Our target was a toxin from Enterobacterales, possibly a single domain of it, with this sequence: MLVKKINLTPKALEDLENIWFYSQQHFGMNKADEYINRISAIFDVLSQHEIGTRRDELGENILSIPIEKHVIFFISSPLDIVIIRILNQAQDINITTFWK

The starting design was a 63-residue minibinder: MKFSFKKLVEDNDKEILKKALKVYKKFEKEIKKNPDAILSKEPFTFYLMGRLYLKYKKIKKKQ

The site was mostly helical, with a strand along one edge. There, a binder loop paired its backbone with target Ile6 and Leu8. The binder's third helix lay across target Leu13, Leu16, Glu17 and Phe21, while its N-terminal stretch met target Trp20, Met29, Asp33 and Asn37. Every structure and binding outcome here was computed, and none was measured. Each variant was made from the best design so far, the incumbent, and compared with it.

Let's begin with S4T+L48K, which was predicted to compromise affinity severely. Binder Leu48, in the third helix, had rested against target Leu16, Glu17 and Ile36, whereas binder Ser4, in the N-terminal loop, had only grazed target Asp33. The variant could not be placed reliably. Burying a charged lysine was the likelier culprit, though the swaps were not separated.

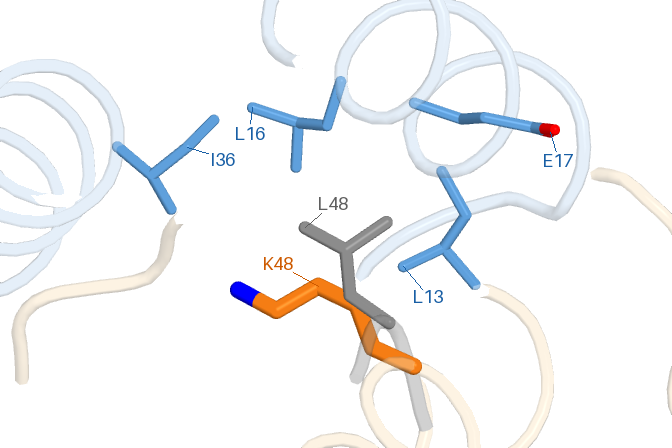
L48K laid onto the earlier pose near target Leu13, Leu16, Glu17 and Ile36, with the old side chain gray, the new one orange and target residues blue. Dashes in these pictures mark polar contacts in a single prediction; some don't hold up in repeat predictions, and the text doesn't count them.

Against the target, the F3I+Y56L form performed far worse than the incumbent in the predictions. Binder Phe3, in the N-terminal loop, had nestled against target Trp20, Asp33 and Ile36, and binder Tyr56, in the third helix, against target Met29. With both rings replaced by smaller aliphatic groups, no convincing complex emerged. Hydrophobicity alone was apparently insufficient at one or both positions.

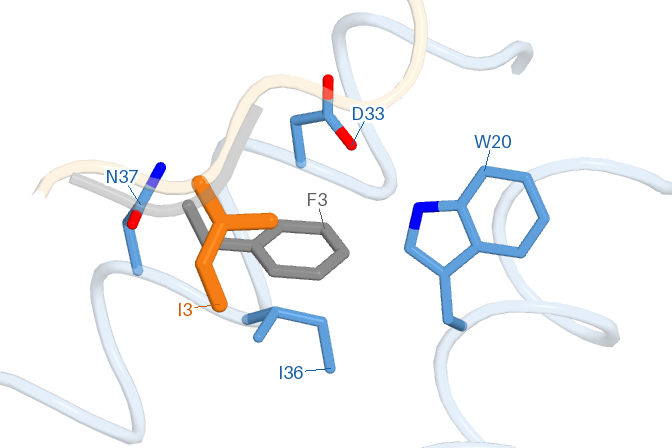
F3I beside target Trp20, Asp33, Ile36 and Asn37.

Modeling suggested that, upon F3N, the binder lost much of its affinity. Here binder Phe3 changed alone, and that sufficed to leave the binding mode uncertain. Its hydrogen bond to target Asn37 had used the backbone, which asparagine could also supply, so the damage probably came from replacing a large nonpolar ring with a small amide beside target Trp20 and Ile36.

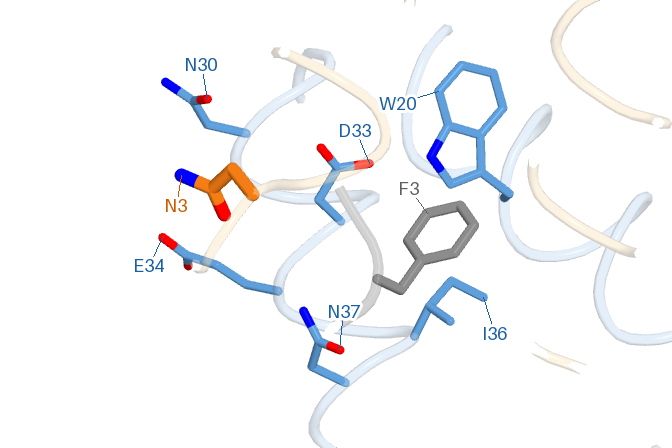
F3N laid onto the earlier pose, near target Trp20, Asp33, Ile36 and Asn37.

L52I was flagged by the calculation as probably tighter than the incumbent, and it was carried forward. In the binder's third helix, Ile52 touched target Glu17, Trp20 and Phe21, just as leucine had. Elsewhere, binder Lys41 lost its hydrogen bond to target Ser40, and binder Leu48 its contact with target Ile36. Branching nearer the backbone may have fitted better, but the contacts did not explain the gain.

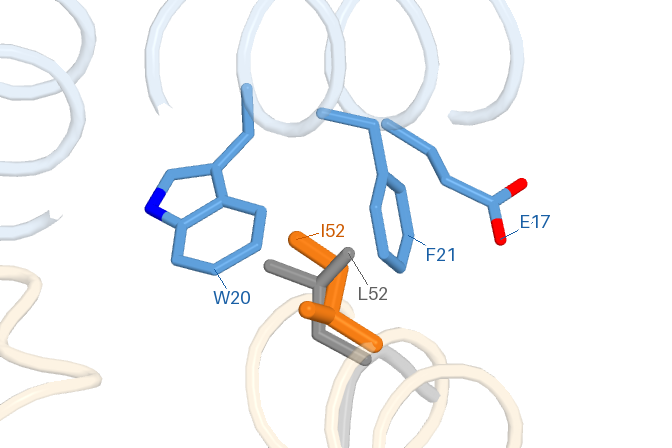
L52I beside target Glu17, Trp20 and Phe21.

It was through P35F that the binder was modified next, and its predicted affinity fell steeply. Binder Pro35, in the loop after the second helix, had scarcely reached target Pro10, yet the variant had no dependable placement. Because proline restricts the backbone, it may have been shaping the loop that led to the target's strand.

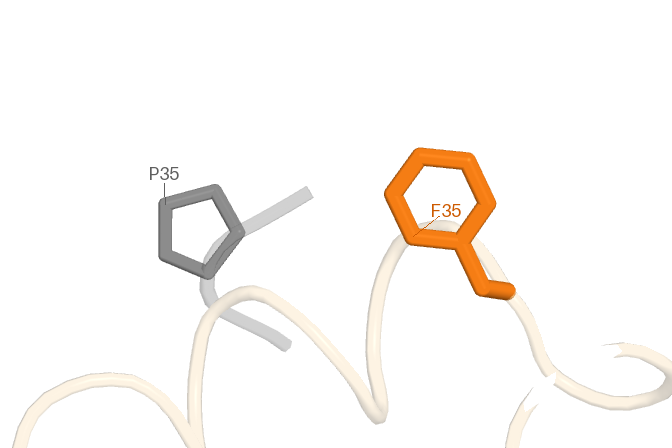
P35F laid onto the earlier pose, with no target residue close enough to draw.

Checked in silico, P35L+K41L looked like a major downgrade. Binder Lys41, in that same loop, had paired its backbone with target Ile6, leaned on target Ile6 and Phe43, and formed a salt bridge with target Asp44. No trustworthy complex remained. Losing the proline again could account for that, although the missing charge could also have contributed.

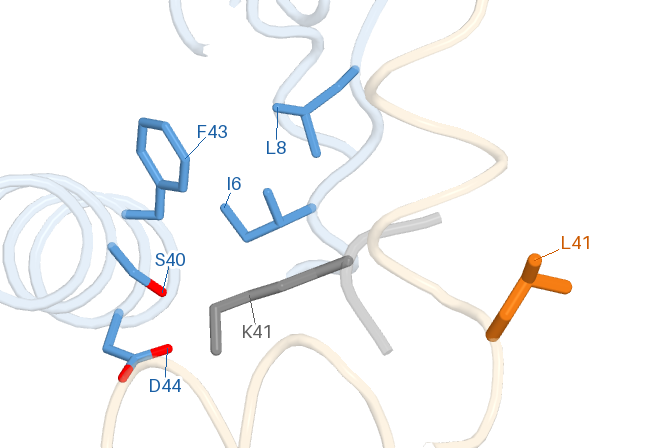
K41L laid onto the earlier pose, near target Ile6, Phe43 and Asp44.

The L48V swap was predicted to compromise affinity. Binder Leu48 had reached target Leu16 and Glu17, whereas valine merely brushed target Leu13. Valine is still hydrophobic but one carbon shorter, and it probably could not span the gap between the helices.

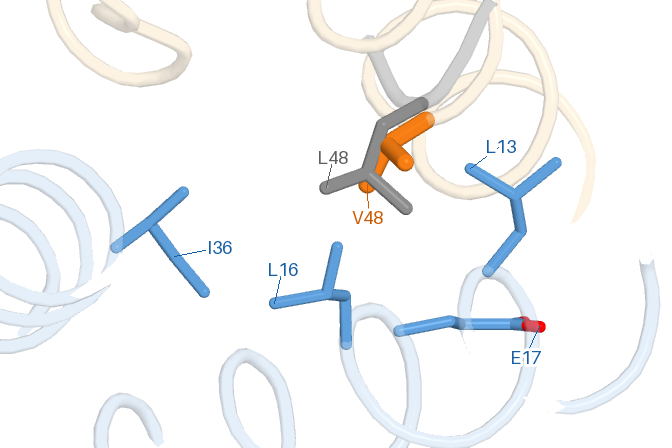
L48V among target Leu13, Leu16, Glu17 and Ile36.

Against the target, the K6Y form was computed to perform on a par with the incumbent, and it was not kept. Binder Lys6, in the first helix, had hydrogen-bonded through its backbone to target Asp33. Tyrosine preserved that bond and added packing against target Met29 and Asn30. Notice that extra contact brought no evident benefit.

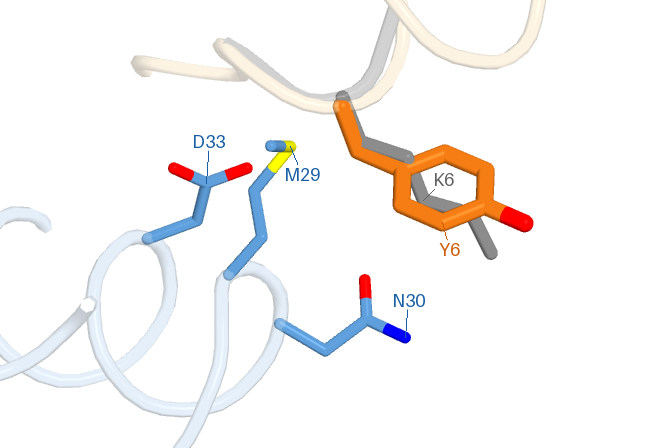
K6Y beside target Met29, Asn30 and Asp33.

Modeling suggested that, upon L48M, the binder retained its affinity. Methionine kept leucine's contacts with target Leu16 and Glu17 and also reached target Leu13. Set beside valine and lysine, this suggested that binder position 48 needed a nonpolar side chain of sufficient length. The incumbent kept its leucine.

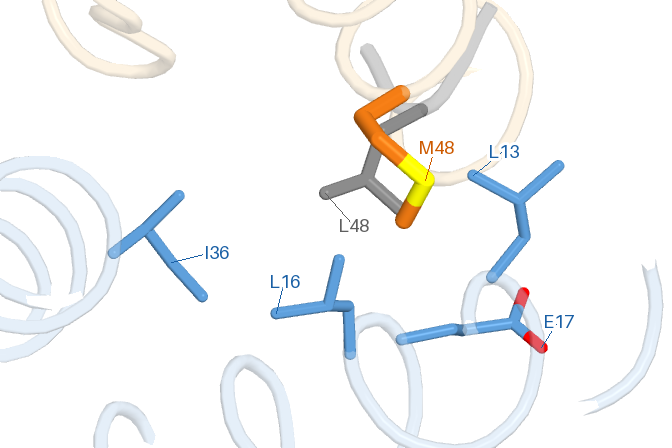
L48M among target Leu13, Leu16, Glu17 and Ile36.

K55R came out of the prediction as probably indistinguishable from the incumbent. In the incumbent's third helix, Lys55 lay against target Phe21. Arginine did too, adding a salt bridge to target Glu17 and a hydrogen bond to target Asn18, while binder Ile38 and Ile59 picked up target Val82 and Phe21, respectively. Perhaps the polar bonds only repaid the cost of displacing water. Lysine stayed.

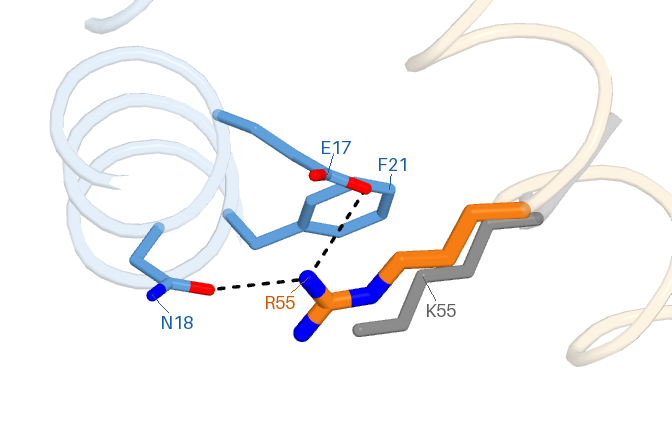
K55R beside target Glu17, Asn18 and Phe21.

With S4K+F44H, the binder's predicted affinity fell sharply. Binder Phe44, early in the third helix, had contacted target Leu8, Leu13, Leu16 and Ser40, and of these histidine retained only Leu8. Binder Lys41 also lost target Phe43, although binder Ile59 gained target Phe21. Binder position 4 stayed peripheral, now skimming target Asn37. A polar ring in a leucine-rich patch was the plausible problem, but neither swap was tested alone.

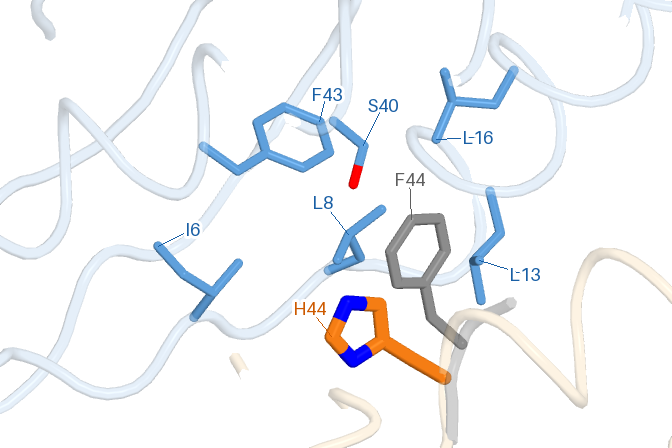
F44H among target Leu8, Leu13, Leu16, Ser40 and Phe43.

Checked computationally, R51K looked like an upgrade, and it joined L52I in the incumbent. At this position in the binder's third helix, arginine and lysine both lay against target Glu17 and formed a salt bridge with it. The visible difference was farther along, where binder Ile59 gained contact with target Phe21. Lysine may have let the helix settle better, though that same contact had appeared in variants that did not improve.

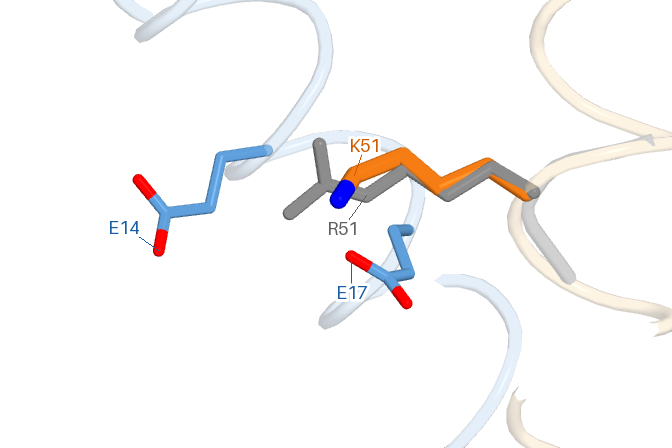
R51K beside target Glu14 and Glu17.

The K41R swap compromised affinity in the model. Binder Lys41 had by now recovered its hydrogen bond to target Ser40. Arginine kept the backbone pairing with target Ile6 and the salt bridge to target Asp44, but gave up that hydrogen bond and the packing against target Phe43. Binder Phe44 also lost target Ser40. The charge was unchanged, so arginine's bulkier tip was probably the poorer fit.

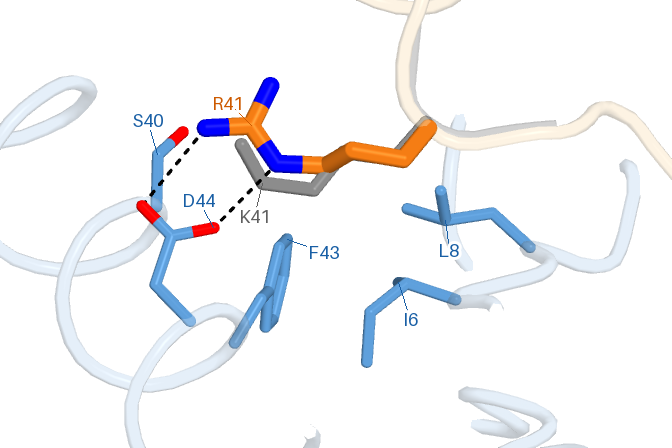
K41R among target Ile6, Ser40, Phe43 and Asp44.

The K41M form was predicted to perform about as well as the incumbent, which stayed in place. Methionine lacked lysine's polar bonds to target Ser40 and Asp44, but preserved the backbone pairing and the packing against target Ile6 and Phe43. Compare that with arginine, and a slim chain fitting against target Phe43 seemed to matter more than the salt bridge.

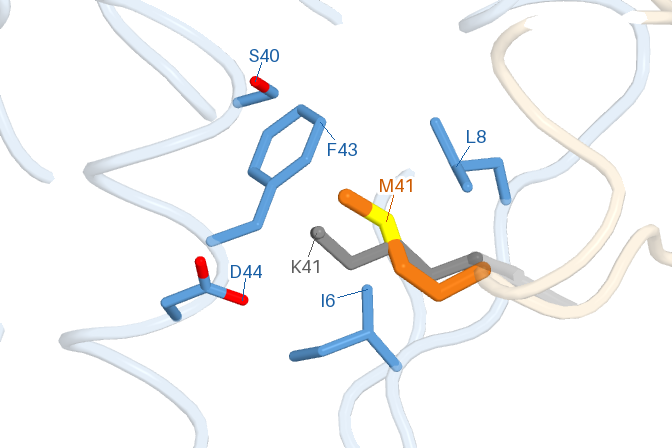
K41M among target Ile6, Ser40, Phe43 and Asp44.

Modeling suggested that, upon F3R, the binder lost a great deal of affinity. Arginine held the backbone hydrogen bond to target Asn37 but none of the ring's packing against target Trp20, Asp33 and Ile36. Binder Lys2, Phe5 and Phe27 also shed contacts, and gains elsewhere, including a salt bridge from binder Lys55 to target Glu17, did not compensate. As with asparagine, a polar side chain seemed unable to replace the ring.

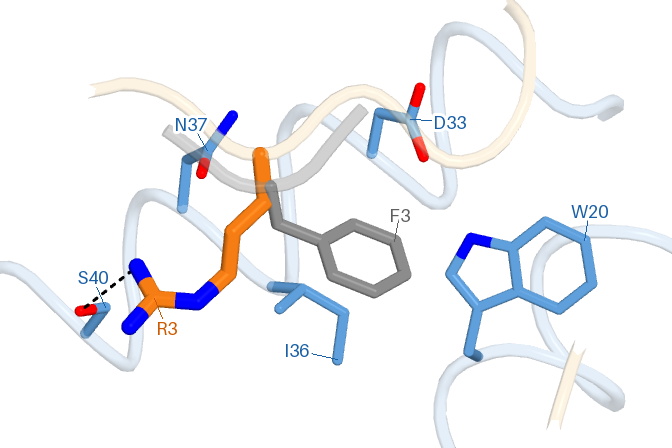
F3R beside target Trp20, Asp33, Ile36 and Asn37.

The prediction flagged F5W+Y56E as probably far looser than the incumbent. Binder Phe5, in the first helix, had touched target Trp20 and Met29, and binder Tyr56 had by then covered those same residues and target Phe21. Neither replacement held a consistent contact, and binder Ile52 lost target Glu17. Tryptophan may have been too large, or glutamate too polar for this greasy patch, or both.

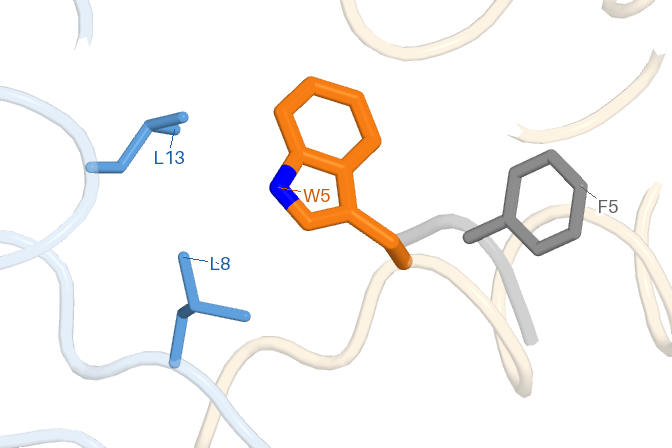
F5W with the old binder laid onto the new pose, near target Leu8 and Leu13.

It was through I38L+F44M that the binder was modified next, and its predicted affinity rose, so both swaps were kept. In the binder's loop, Leu38 retained isoleucine's contacts with target Asn7 and Thr9 and added target Val82. Binder Met44 kept target Leu8 and exchanged target Leu13, Leu16 and Ser40 for target Phe43. Binder Lys41 gained packing against target Ser40, while binder Leu48 lost target Glu17. Leucine's reach or methionine's nonpolar flexibility could have helped, but neither could be credited alone.

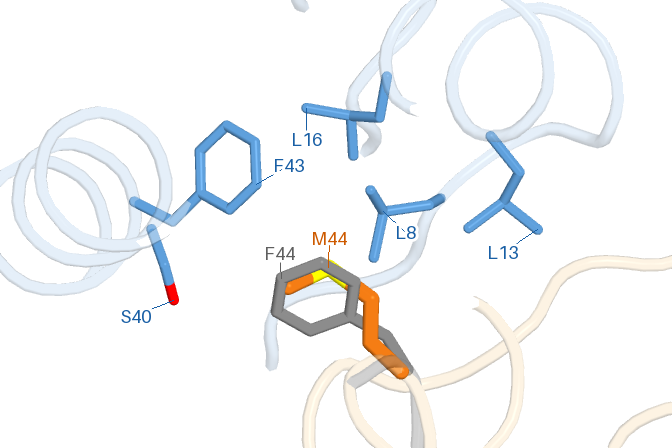
F44M among target Leu8, Leu13, Leu16, Ser40 and Phe43.

Checked in silico, S40T+I52S looked like a severe downgrade. The binder's own Ser40, in the loop, had only skirted target residues 5 to 8, whereas binder Ile52 had sat against target Glu17, Trp20 and Phe21. The variant yielded no credible arrangement. A small, polar serine probably left those target rings uncovered, though threonine might also have disturbed the loop.

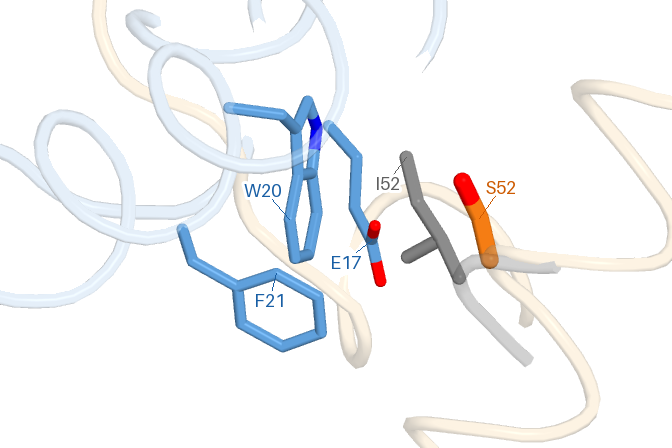
I52S laid onto the earlier pose, beside target Glu17, Trp20 and Phe21.

The A37H swap was predicted to compromise affinity heavily. Binder Ala37, another loop residue, had made only glancing contact with target Leu8, Thr9 and Pro10, and with histidine the binder's position became uncertain. Those contacts explained little, but the loop may have lacked room for a ring.

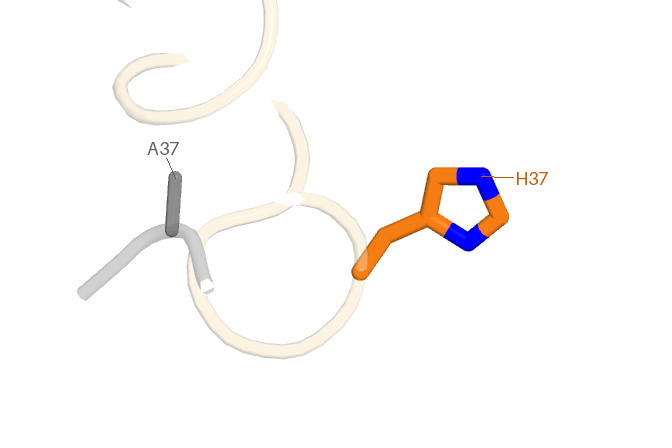
A37H laid onto the earlier pose, with no target residue close enough to draw.

That left I38L+F44M+R51K+L52I as the best design overall. It was predicted to bind far better than the start, through a confidently modeled interface, and its sequence was: MKFSFKKLVEDNDKEILKKALKVYKKFEKEIKKNPDALLSKEPMTFYLMGKIYLKYKKIKKKQ

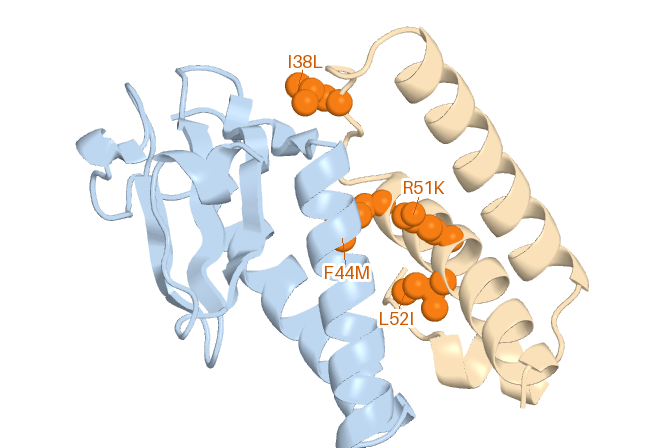
The whole final complex, with the target pale blue, the binder pale orange and the side chains of I38L+F44M+R51K+L52I as orange spheres.

So what did this target want from a binder? The predictions favored well-fitted nonpolar side chains: binder Phe3 against target Trp20 and Ile36, leucine or methionine at binder position 48 against target Leu13 and Leu16, and binder Ile52 against target Trp20 and Phe21. They also favored keeping binder Phe5 and Tyr56, and adopting binder Leu38 with Met44, though that evidence came only from paired swaps.

Along the target's strand, the favored design paired the backbones of binder Leu39 and Lys41 with target Leu8 and Ile6, and either lysine or methionine suited binder position 41. Opposite target Glu17, lysine was preferred to arginine at binder position 51.

The predictions argued against polar or charged groups on the hydrophobic patches, a shortened side chain at binder position 48, and arginine at binder position 41. They gave no clear reward for extra contacts from binder positions 6 and 55. And they favored leaving binder Pro35 and Ala37 alone, since those residues hardly met the target, yet bulky replacements there were expected to cost much of the binding.